# Reading an antibody interface with FlbD

The target is the flagellar protein FlbD from Actinomycetes, possibly a single domain of it: MILVTRLNGPAFALNPDLVERADCTPDTVITLVDGTKYVIAESVPEFIELVRTYRASLISAAQRMEPTPEPVFDDDPDSDSADVTNVVPLHRKER

The starting binder is an antibody Fv: VH: QVQLQQSGPRLVRPSQTLSLTCAISGDSISSIYRRWSWIRQSPSRGLEWLGRTFVGFIVINYYAVSVKSRITVNPDTSRNQFTLQLNSVTPEDTALYYCARSDRVSSSANAFDYWGQGTLVTVSS VL: QSALTQPASVSGSPGQSITISCTGTSSDVGGLRGLSWYQQHPDKAPKVLLYDVSKRASGVSSRFSGSKSGNTASLTISGLQAEDQADYHCSSLASSHSLVFGGGTKLTVL

Here is the predicted structure of the unmutated complex.
């Protein structure tokens, strides 16, 4: 979610993943994929930079997170077995 | 506490470049919800918005049409300040110059909530 | 160029209410988009009073109120006090990235 400003109203949170395009006519008009339109106070270049900063911040935050431990299933006999099995001969691994 | 502190020469000769600096304390010039403007005031024209800078990964500047051919606004993130340069000045550029902040988080992109103290610049030979 | 028109001066007595107008005279500013009001005492920087027509900035007295009708915005100061004597400026967006100020109104408290 990014914070954008209505031309004559309060700021609101916009999901940038739903934005189809932004036009300058001469006000900035955001068109969502469902055809909904908003007139915002940010210029088109400023809007692009808000989206860019948001997405860059998500990537940065994810890179600093510790990996979530994978679930352990008690009934998994794996993985080194017999073979083989199955693989049979099989294969390996499969898969 | 947000504070904008202005500095620069008060007398400039015609045809030279007017240069002013606005130092920011209590806030960051790189905030994506801030815009940093220069505004001047004269008895004949009143308050006149000159231009602004927005500092994200890239710098985005806008200038008033009346000065667009002569103006540059430069942010300096390492010193947390921004400058005004106005080229080829004439006596009509004599004015009281302000820097100012606008804050989109408070729901207005065009309201200036913090102002510098003002610098009276005289353009005279 | 578009302009915002304000009266050059208004006056009132302590305790009265006064109104200062700001009219957009062209298509660029007639919508009064992002309309704001500033108070400026002599030798001081402007101070924002209202933004988005009627919303008070932090620390601004409820004696200051704003409205808009058509292409004219109004700043109303109720319970007029001597300290209200100042210049008052309106501002409006002219585009998504440009802004204009009105000519200013000098308020005299009698």
């Amino acid at each position: 979610m990014i914070l954008v400003t209505r031309l004559n109203g309060p700021a609101f949170a916009l999901n940038p993943d739903l934005v189809e395009r932004a036009d300058c006519t001469p006000d900035t008009v955001i068109t969502l994929v469902d055809g909904t339109k908003y007139v915002i106070a940010e210029s088109v270049p400023e809007f692009i930079e808000l989206v860019r900063t948001y997405r860059a911040s998500l990537i940065s935050a994810a890179q600093r997170m510790e990996p979530t431990p994978e679930p352990v299933f008690d009934d998994d006999p794996d993985s080194d077995s017999a073979d083989v099995t199955n693989v049979v001969p099989l294969h390996r691994k499969e898969r | 506490q947000v504070q904008l502190q202005q500095s620069g020469p008060r007398l400039v000769r015609p045809s030279q470049t007017l240069s002013l600096t606005c130092a920011i304390s209590g806030d960051s010039i790189s905030s994506i919800y801030r815009r940093w403007s220069w505004i001047r005031q004269s008895p004949s024209r009143g308050l006149e918005w000159l231009g602004r800078t927005f500092v994200g990964f890239i710098v985005i500047n806008y200038y008033a049409v009346s000065v667009k051919s002569r103006i540059t606004v430069n942010p300096d993130t390492s010193r947390n300040q921004f400058t005004l340069q106005l080229n080829s000045v004439t006596p009509e550029d004599t004015a009281l110059y302000y820097c100012a902040r606008s804050d989109r988080v408070s729901s207005s992109a065009n309201a200036f909530d913090y102002w510098g103290q003002g610098t009276l610049v005289t353009v005279s030979s | 160029q578009s302009a915002l028109t304000q009266p050059a001066s208004v006056s009132g007595s302590p305790g009265q209410s006064i109104t200062i107008s700001c009219t957009g005279t062209s298509s660029d500013v007639g919508g009064l988009r992002g309309l704001s009001w500033y108070q400026q005492h002599p030798d001081k920087a402007p101070k924002v009073l209202l933004y988005d027509v009627s919303k008070r900035a932090s620390g601004v007295s409820s004696r200051f109120s704003g409205s808009k009708s058509g292409n004219t915005a109004s700043l109303t100061i109720s319970g007029l006090q001597a300290e209200d004597q100042a210049d008052y400026h309106c501002s409006s967006l002219a585009s998504s990235h440009s802004l204009v100020f009105g000519g200013g109104t000098k308020l005299t408290v009698l």

The site includes a FlbD helix bearing E46, E49, L50 and T53, a strand bearing L3, and loops bearing L7, N8, D27, E42 and S43. The heavy chain (HC) covers the helix and its surroundings, while the light chain (LC) reaches L7, N8 and D27. Binder residues carry HC or LC, and unprefixed residues belong to the target. Numbering is sequential along each chain.

Every structure here, like every gain, loss or tie, is computed rather than measured. Each candidate is built on and compared with the baseline, the best design so far.

## The helix face and its flanks

HC I32, in CDR-H1, rests against L50 and T53, while HC A109, in CDR-H3, grazes T5 and A41. Is HC I32M + HC A109D predicted to bind more strongly? No, it appears to bind more weakly. No reliable pose emerges, so neither the longer side chain nor the new charge can be singled out.

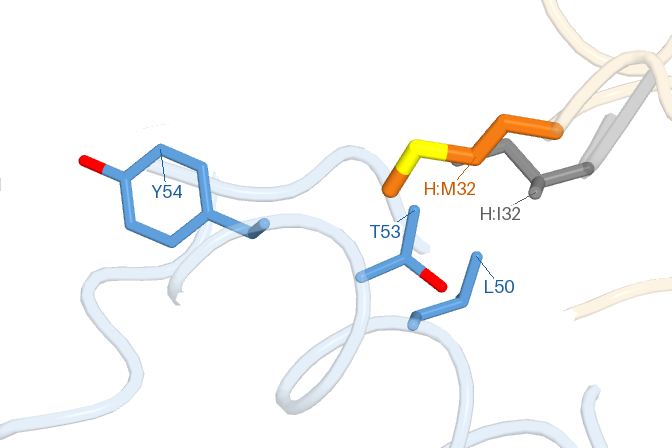
HC I32M near L50, T53 and Y54, with the old side chain gray, the new one orange and target residues blue. In every panel, a dashed line is a polar contact in that particular model; the text goes by what most predictions agree on, which may be fewer bonds.

HC Y33 lies against L3 and L50, and LC S96, in CDR-L3, skims the surface around D27 and A41. Would HC Y33L + LC S96E tighten or loosen the predicted grip? Neither, likely. The leucine only brushes L3, and the glutamate finds no lasting partner. HC R104 may compensate, since it now meets L50 and hydrogen-bonds to the L3 backbone.

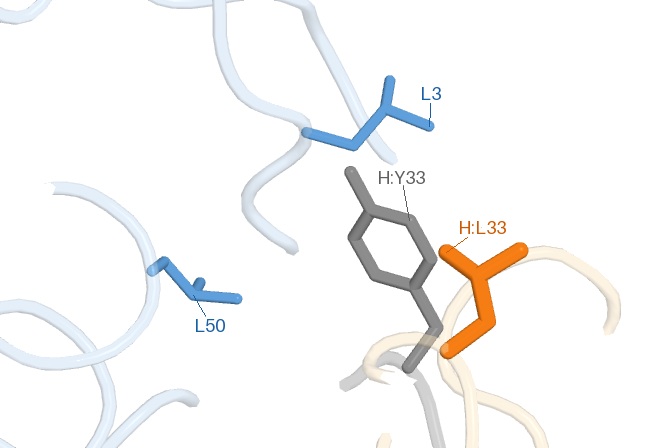
HC Y33L beside target L3 and L50.

HC I60, in CDR-H2, sits against P45 and E46, and HC S108 lightly touches T5. Is HC I60F + HC S108Y expected to bind worse than the baseline? Yes, worse. Its placement is uncertain, though one or both rings may be too bulky.

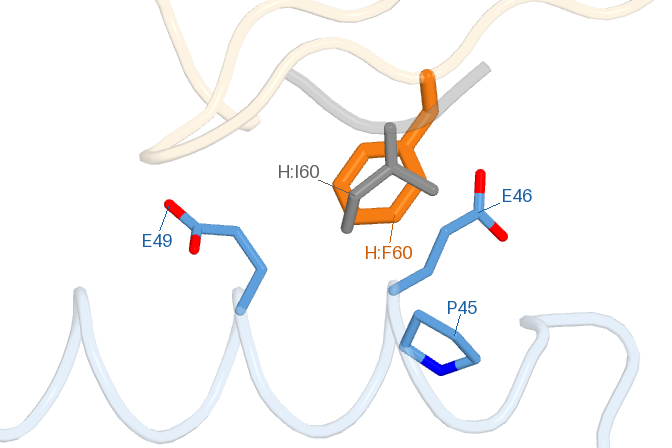
HC I60F with target P45, E46 and E49.

HC F57 spreads over E49, R52, T53 and A56, and its backbone hydrogen-bonds to E49. LC S96 has only glancing contacts. Is HC F57E + LC S96Q likely to hurt the modelled interaction? No, it probably stays the same. The glutamate keeps the backbone bond and forms a salt bridge with R52, plausibly offsetting the lost aromatic packing. The glutamine makes no steady contact.

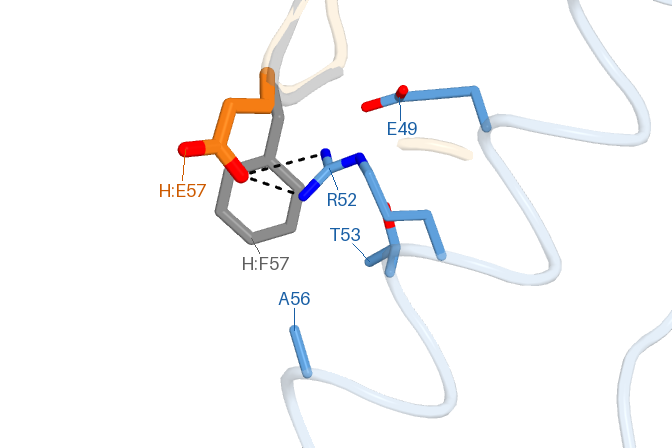
HC F57E facing target E49, R52, T53 and A56.

## The light-chain edge and the helix

LC R33, in CDR-L1, leans on L7 and forms a salt bridge with D27. Is LC R33K tolerated without loss of predicted affinity? Yes, with affinity about unchanged. Lysine keeps both contacts and adds N8, while LC S96 gains a hydrogen bond to the P26 backbone. Either long, positive side chain seems to suit this pairing of a leucine and an acid.

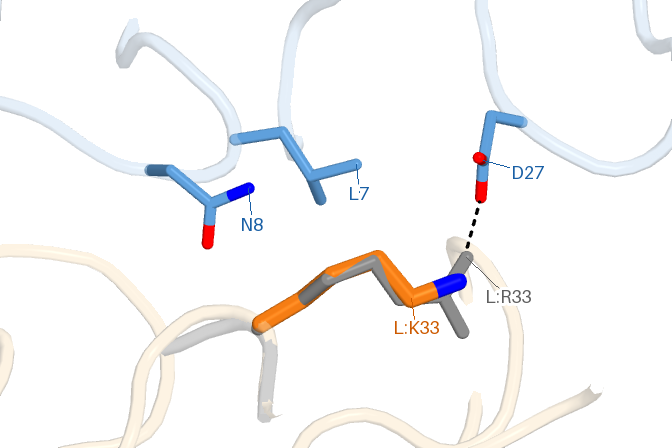
LC R33K with target L7, N8 and D27.

Back on the helix, HC I32 contacts L50 and T53. Is HC I32V predicted to bind more strongly? No, it appears comparable. Valine reaches the same residues, suggesting that isoleucine's extra carbon adds little.

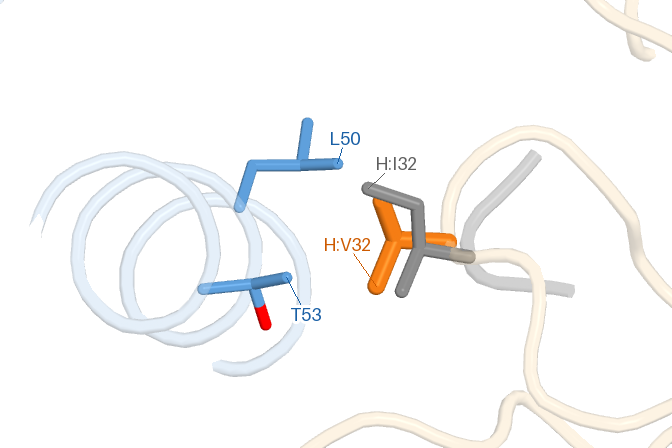
HC I32V beside target L50 and T53.

LC K55, in CDR-L2, grazes G9 and P10, as LC S96 does D27 and its neighbors. Would LC K55I + LC S96R tighten or loosen the modelled grip? Probably neither. The new side chains find no steady partners. Elsewhere, HC I58 and HC I60 meet E49 and HC R104 hydrogen-bonds to T5, while LC G34 loses its backbone bond to N8. These shifts may cancel.

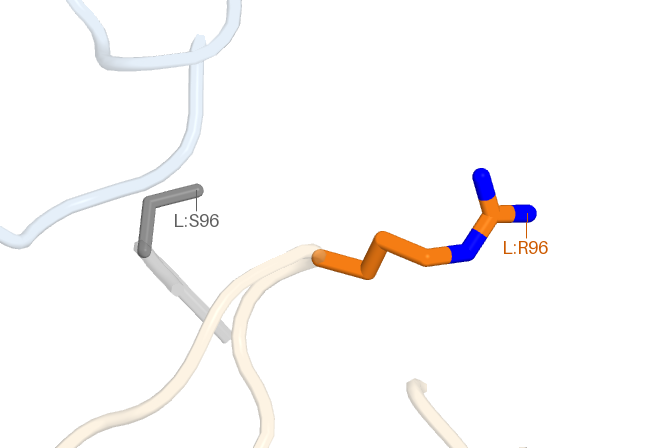
LC S96R, with the old binder laid onto the new pose and no target residue close enough to draw.

LC G31 just reaches N8. Is LC G31D computed to bind worse than the baseline? No, they are comparable. The aspartate has no lasting contact, and LC S96 picks up a bond to the P26 backbone. A charge at this edge can probably stay in water.

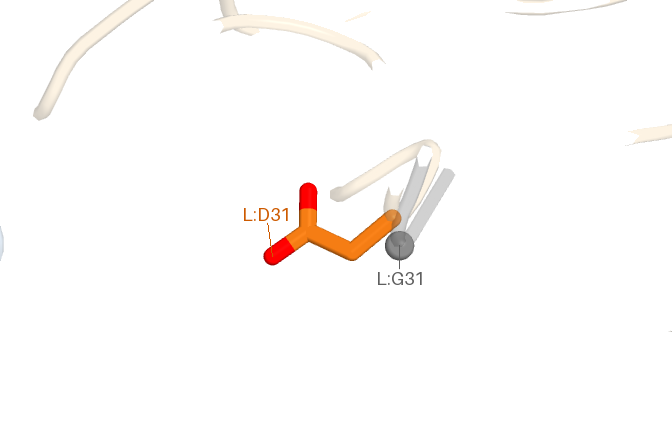
LC G31D, with no target residue within drawing range.

## The heavy-chain loops around E49

HC I58 brushes E49 and R52, whereas HC S107 has no steady target contact. Is HC I58W + HC S107D expected to hurt the interaction? Yes, it likely does. Without a dependable pose, contacts cannot show whether bulk or charge is responsible.

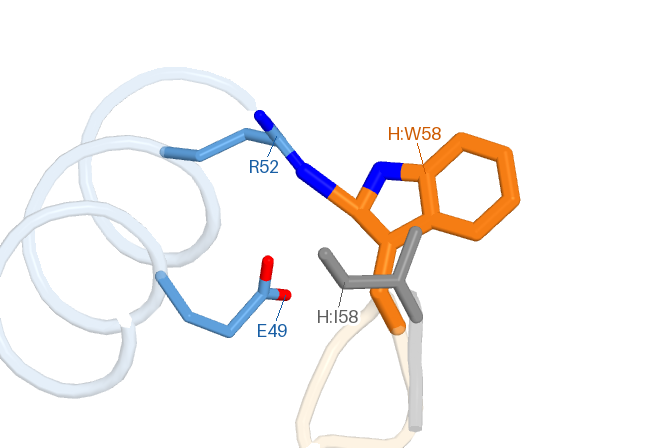
HC I58W near target E49 and R52.

HC F54 presses against E46 and E49, and HC I32 against L50 and T53. Is HC I32V + HC F54M tolerated without loss of affinity? Yes, and predicted affinity even improves, so this candidate becomes the baseline. Both positions keep their partners, and HC Y33 gains a hydrogen bond to the L3 backbone. Since valine alone is neutral, methionine probably makes the difference. Its flexible chain may fit along the two glutamates better than a rigid ring.

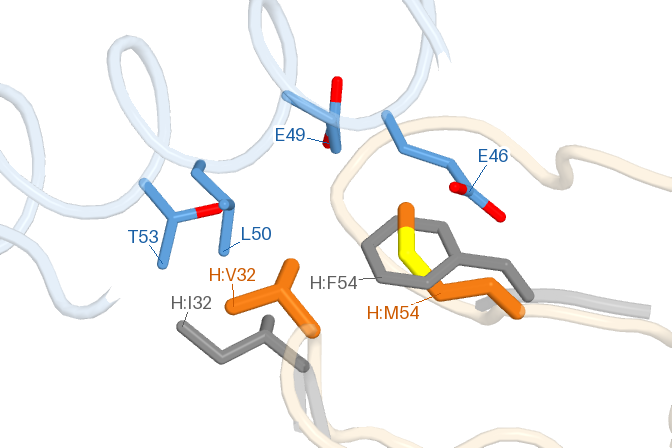
HC I32V + HC F54M with target E46, E49, L50 and T53.

## CDR-L3 and the target's strands and loops

In this baseline, LC L93 grazes L7 and LC S96 rests on S43. Is LC L93K + LC S96A predicted to bind more strongly? No, it appears comparable. Lysine lies against L7, and the backbones of LC L32 and LC L35 bond to N8. However, alanine only skims the region around D27, and HC V105 loses its contact with L3, perhaps erasing any benefit.

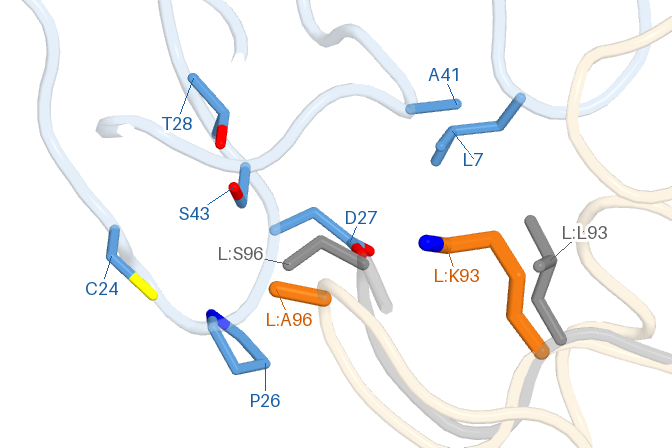
LC L93K + LC S96A near target residues including L7, D27 and S43.

HC Y33 contacts L3 and L50 and bonds to the L3 backbone, while LC G34 lightly touches L7 and N8. Would HC Y33F + LC G34S tighten or loosen the predicted grip? Loosen it. Phenylalanine, lacking the hydroxyl, holds no steady contact, although HC R104 now meets L50. The serine touches what glycine did. The lost hydrogen bond may matter, but so may the loss of glycine's backbone freedom.

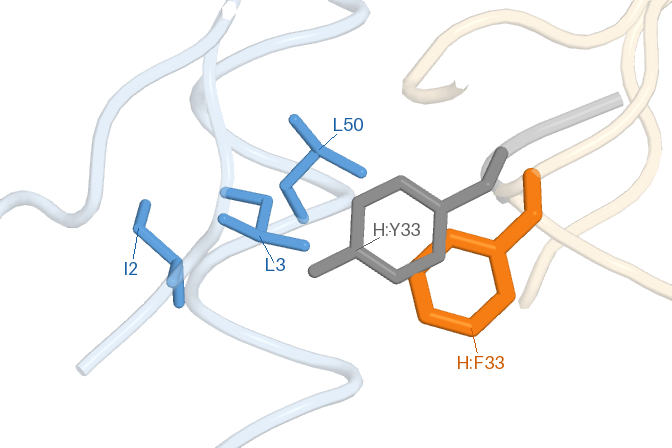
HC Y33F near target I2, L3 and L50.

LC H97, in CDR-L3, has no stable partner on FlbD. Is LC H97T expected to bind worse than the baseline? No, better, and the mutation is carried forward. Threonine only grazes S43, which hardly explains the gain. The smaller residue may suit the loop's shape.

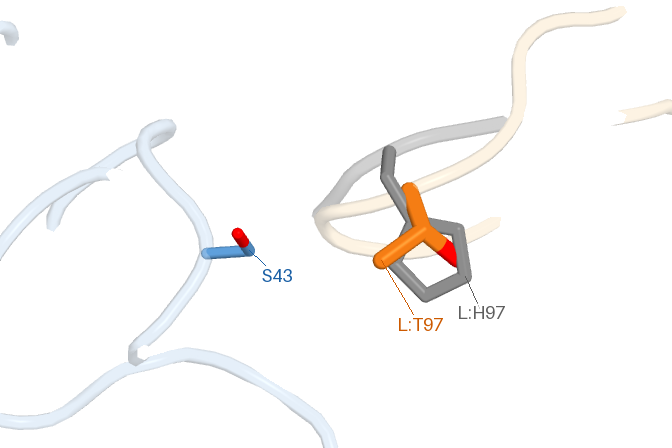
LC H97T beside target S43.

HC Y33 still engages L3 and L50, and LC S96 sits on S43. Is HC Y33M + LC S96L likely to hurt the computed interaction? No, it probably stays the same. Leucine settles against D27 and A41, methionine merely brushes L3, and HC I60 loses E49. As with HC Y33L, HC R104 takes over both L50 and the bond to the L3 backbone. That replacement bond does not appear with HC Y33F, which may help explain the differing outcomes.

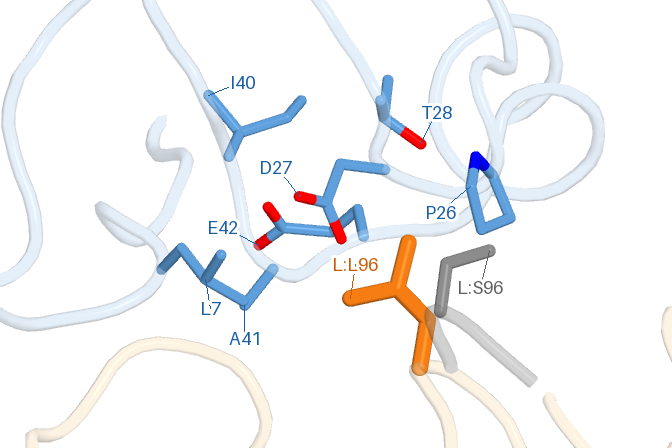
LC S96L among target residues including D27 and A41.

## The heavy-chain loops and their neighbors

In CDR-H3, HC S108 skims T5 and G9, and HC A109 skims T5. Is HC S108M + HC A109P tolerated without loss of affinity? No, predicted affinity falls. Proline sits against T5, but methionine finds no partner. HC Y33 loses L50 and its bond to L3, while HC R104 picks up only L50. A reshaped CDR-H3 may be disturbing the neighboring loop.

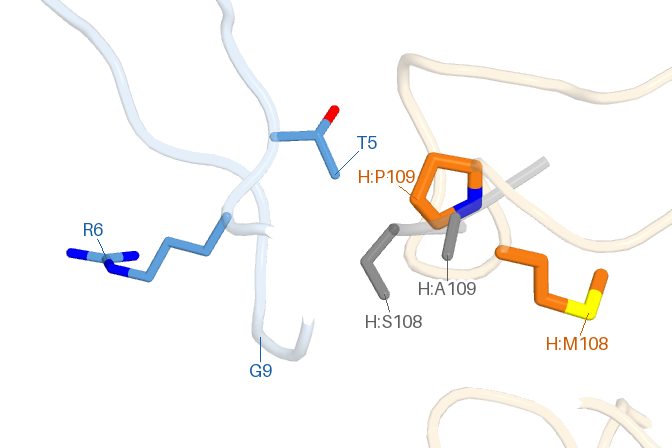
HC S108M + HC A109P with target T5, R6 and G9.

HC V32 rests against L50 and T53. Is HC V32P predicted to bind more strongly? No, it appears to bind more weakly. Proline keeps both partners, so contacts do not explain the loss. Its constrained backbone and missing amide hydrogen may suit CDR-H1 poorly.

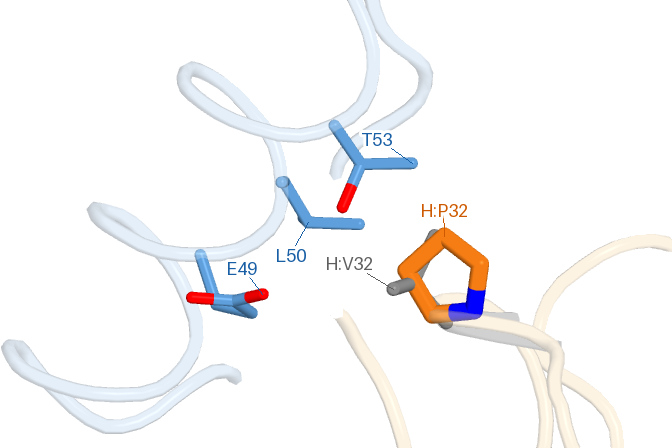
HC V32P beside target E49, L50 and T53.

HC S102, in CDR-H3, makes no steady target contact, while LC R33 engages L7 and D27. Would HC S102I + LC R33K tighten or loosen the predicted grip? Tighten it greatly, and both mutations join the baseline. Lysine keeps arginine's partners, isoleucine stays off the target, and HC N110 gains a hydrogen bond to the R6 backbone. Lysine alone is neutral in the starting design, so isoleucine may be helping by bracing CDR-H3 from within, but it is never tested alone.

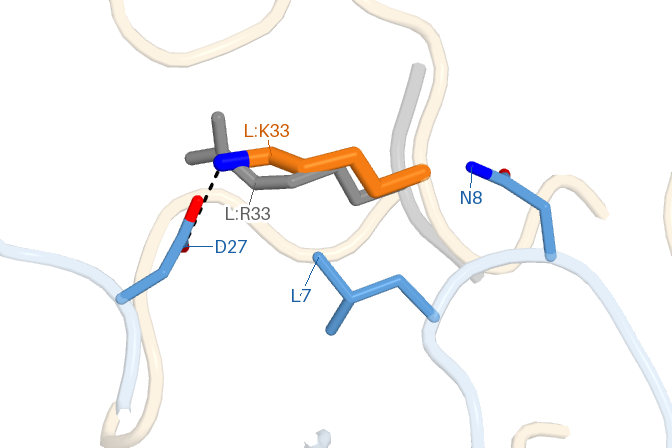
LC R33K beside target L7, N8 and D27.

HC G56, in CDR-H2, just touches E49. Is HC G56K expected to bind worse than the baseline? Yes, far worse. There is no trustworthy pose to inspect. The loop may need glycine's flexibility or small size, even with an acidic partner nearby for lysine.

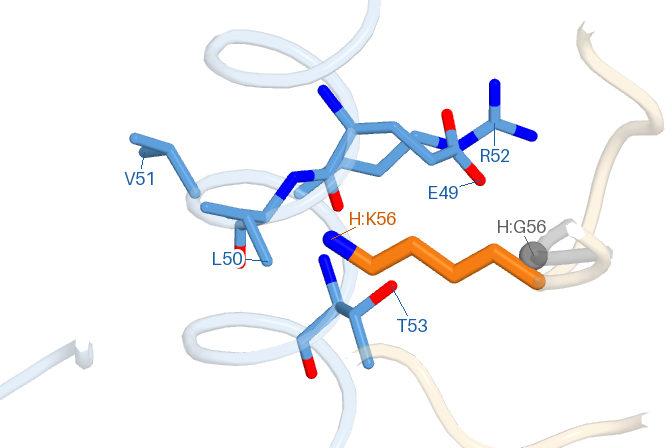
HC G56K laid onto the earlier design's pose, near target E49 through T53.

## The whole interface

The best design carries HC I32V + HC F54M + HC S102I + LC R33K + LC H97T. It has a confidently modelled interface and is predicted to bind far better than the start.

Its sequence is: VH: QVQLQQSGPRLVRPSQTLSLTCAISGDSISSVYRRWSWIRQSPSRGLEWLGRTMVGFIVINYYAVSVKSRITVNPDTSRNQFTLQLNSVTPEDTALYYCARIDRVSSSANAFDYWGQGTLVTVSS VL: QSALTQPASVSGSPGQSITISCTGTSSDVGGLKGLSWYQQHPDKAPKVLLYDVSKRASGVSSRFSGSKSGNTASLTISGLQAEDQADYHCSSLASSTSLVFGGGTKLTVL

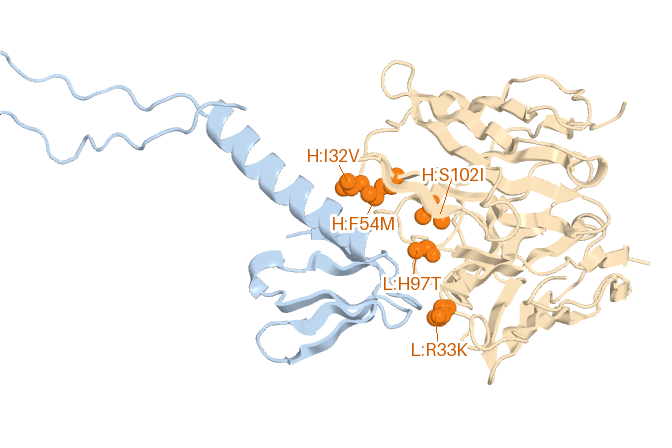
The final complex, with FlbD pale blue, the binder pale orange and side chains that differ from the start as orange spheres.

The predictions favor positive side chains opposite FlbD's acids: HC R35 and HC R52 at E46, HC R104 at E42, and lysine or arginine at LC 33 for D27. Along the helix, they favor hydrophobic packing from valine or isoleucine at HC 32, methionine at HC 54 and isoleucine at HC 60. HC F57 adds to this surface, although a glutamate paired with R52 appears to serve too.

Hydrogen bonds complete the modelled interface. HC Y33 and HC N110 reach the backbones of L3 and R6, HC Y62 reaches S43, the CDR-H2 backbone holds E49, and LC G34 holds L7 and N8. Residues with little direct contact also deserve attention, since the favored design has threonine at LC 97 and isoleucine at HC 102. LC 96, by contrast, accepts varied side chains with no evident benefit.

The predictions argue against proline at HC 32 and especially lysine at HC 56. More tentatively, because these mutations come in pairs, they discourage large rings at HC 58 and HC 60, added bulk, acid or proline at HC 107 to 109, and HC Y33F together with LC G34S.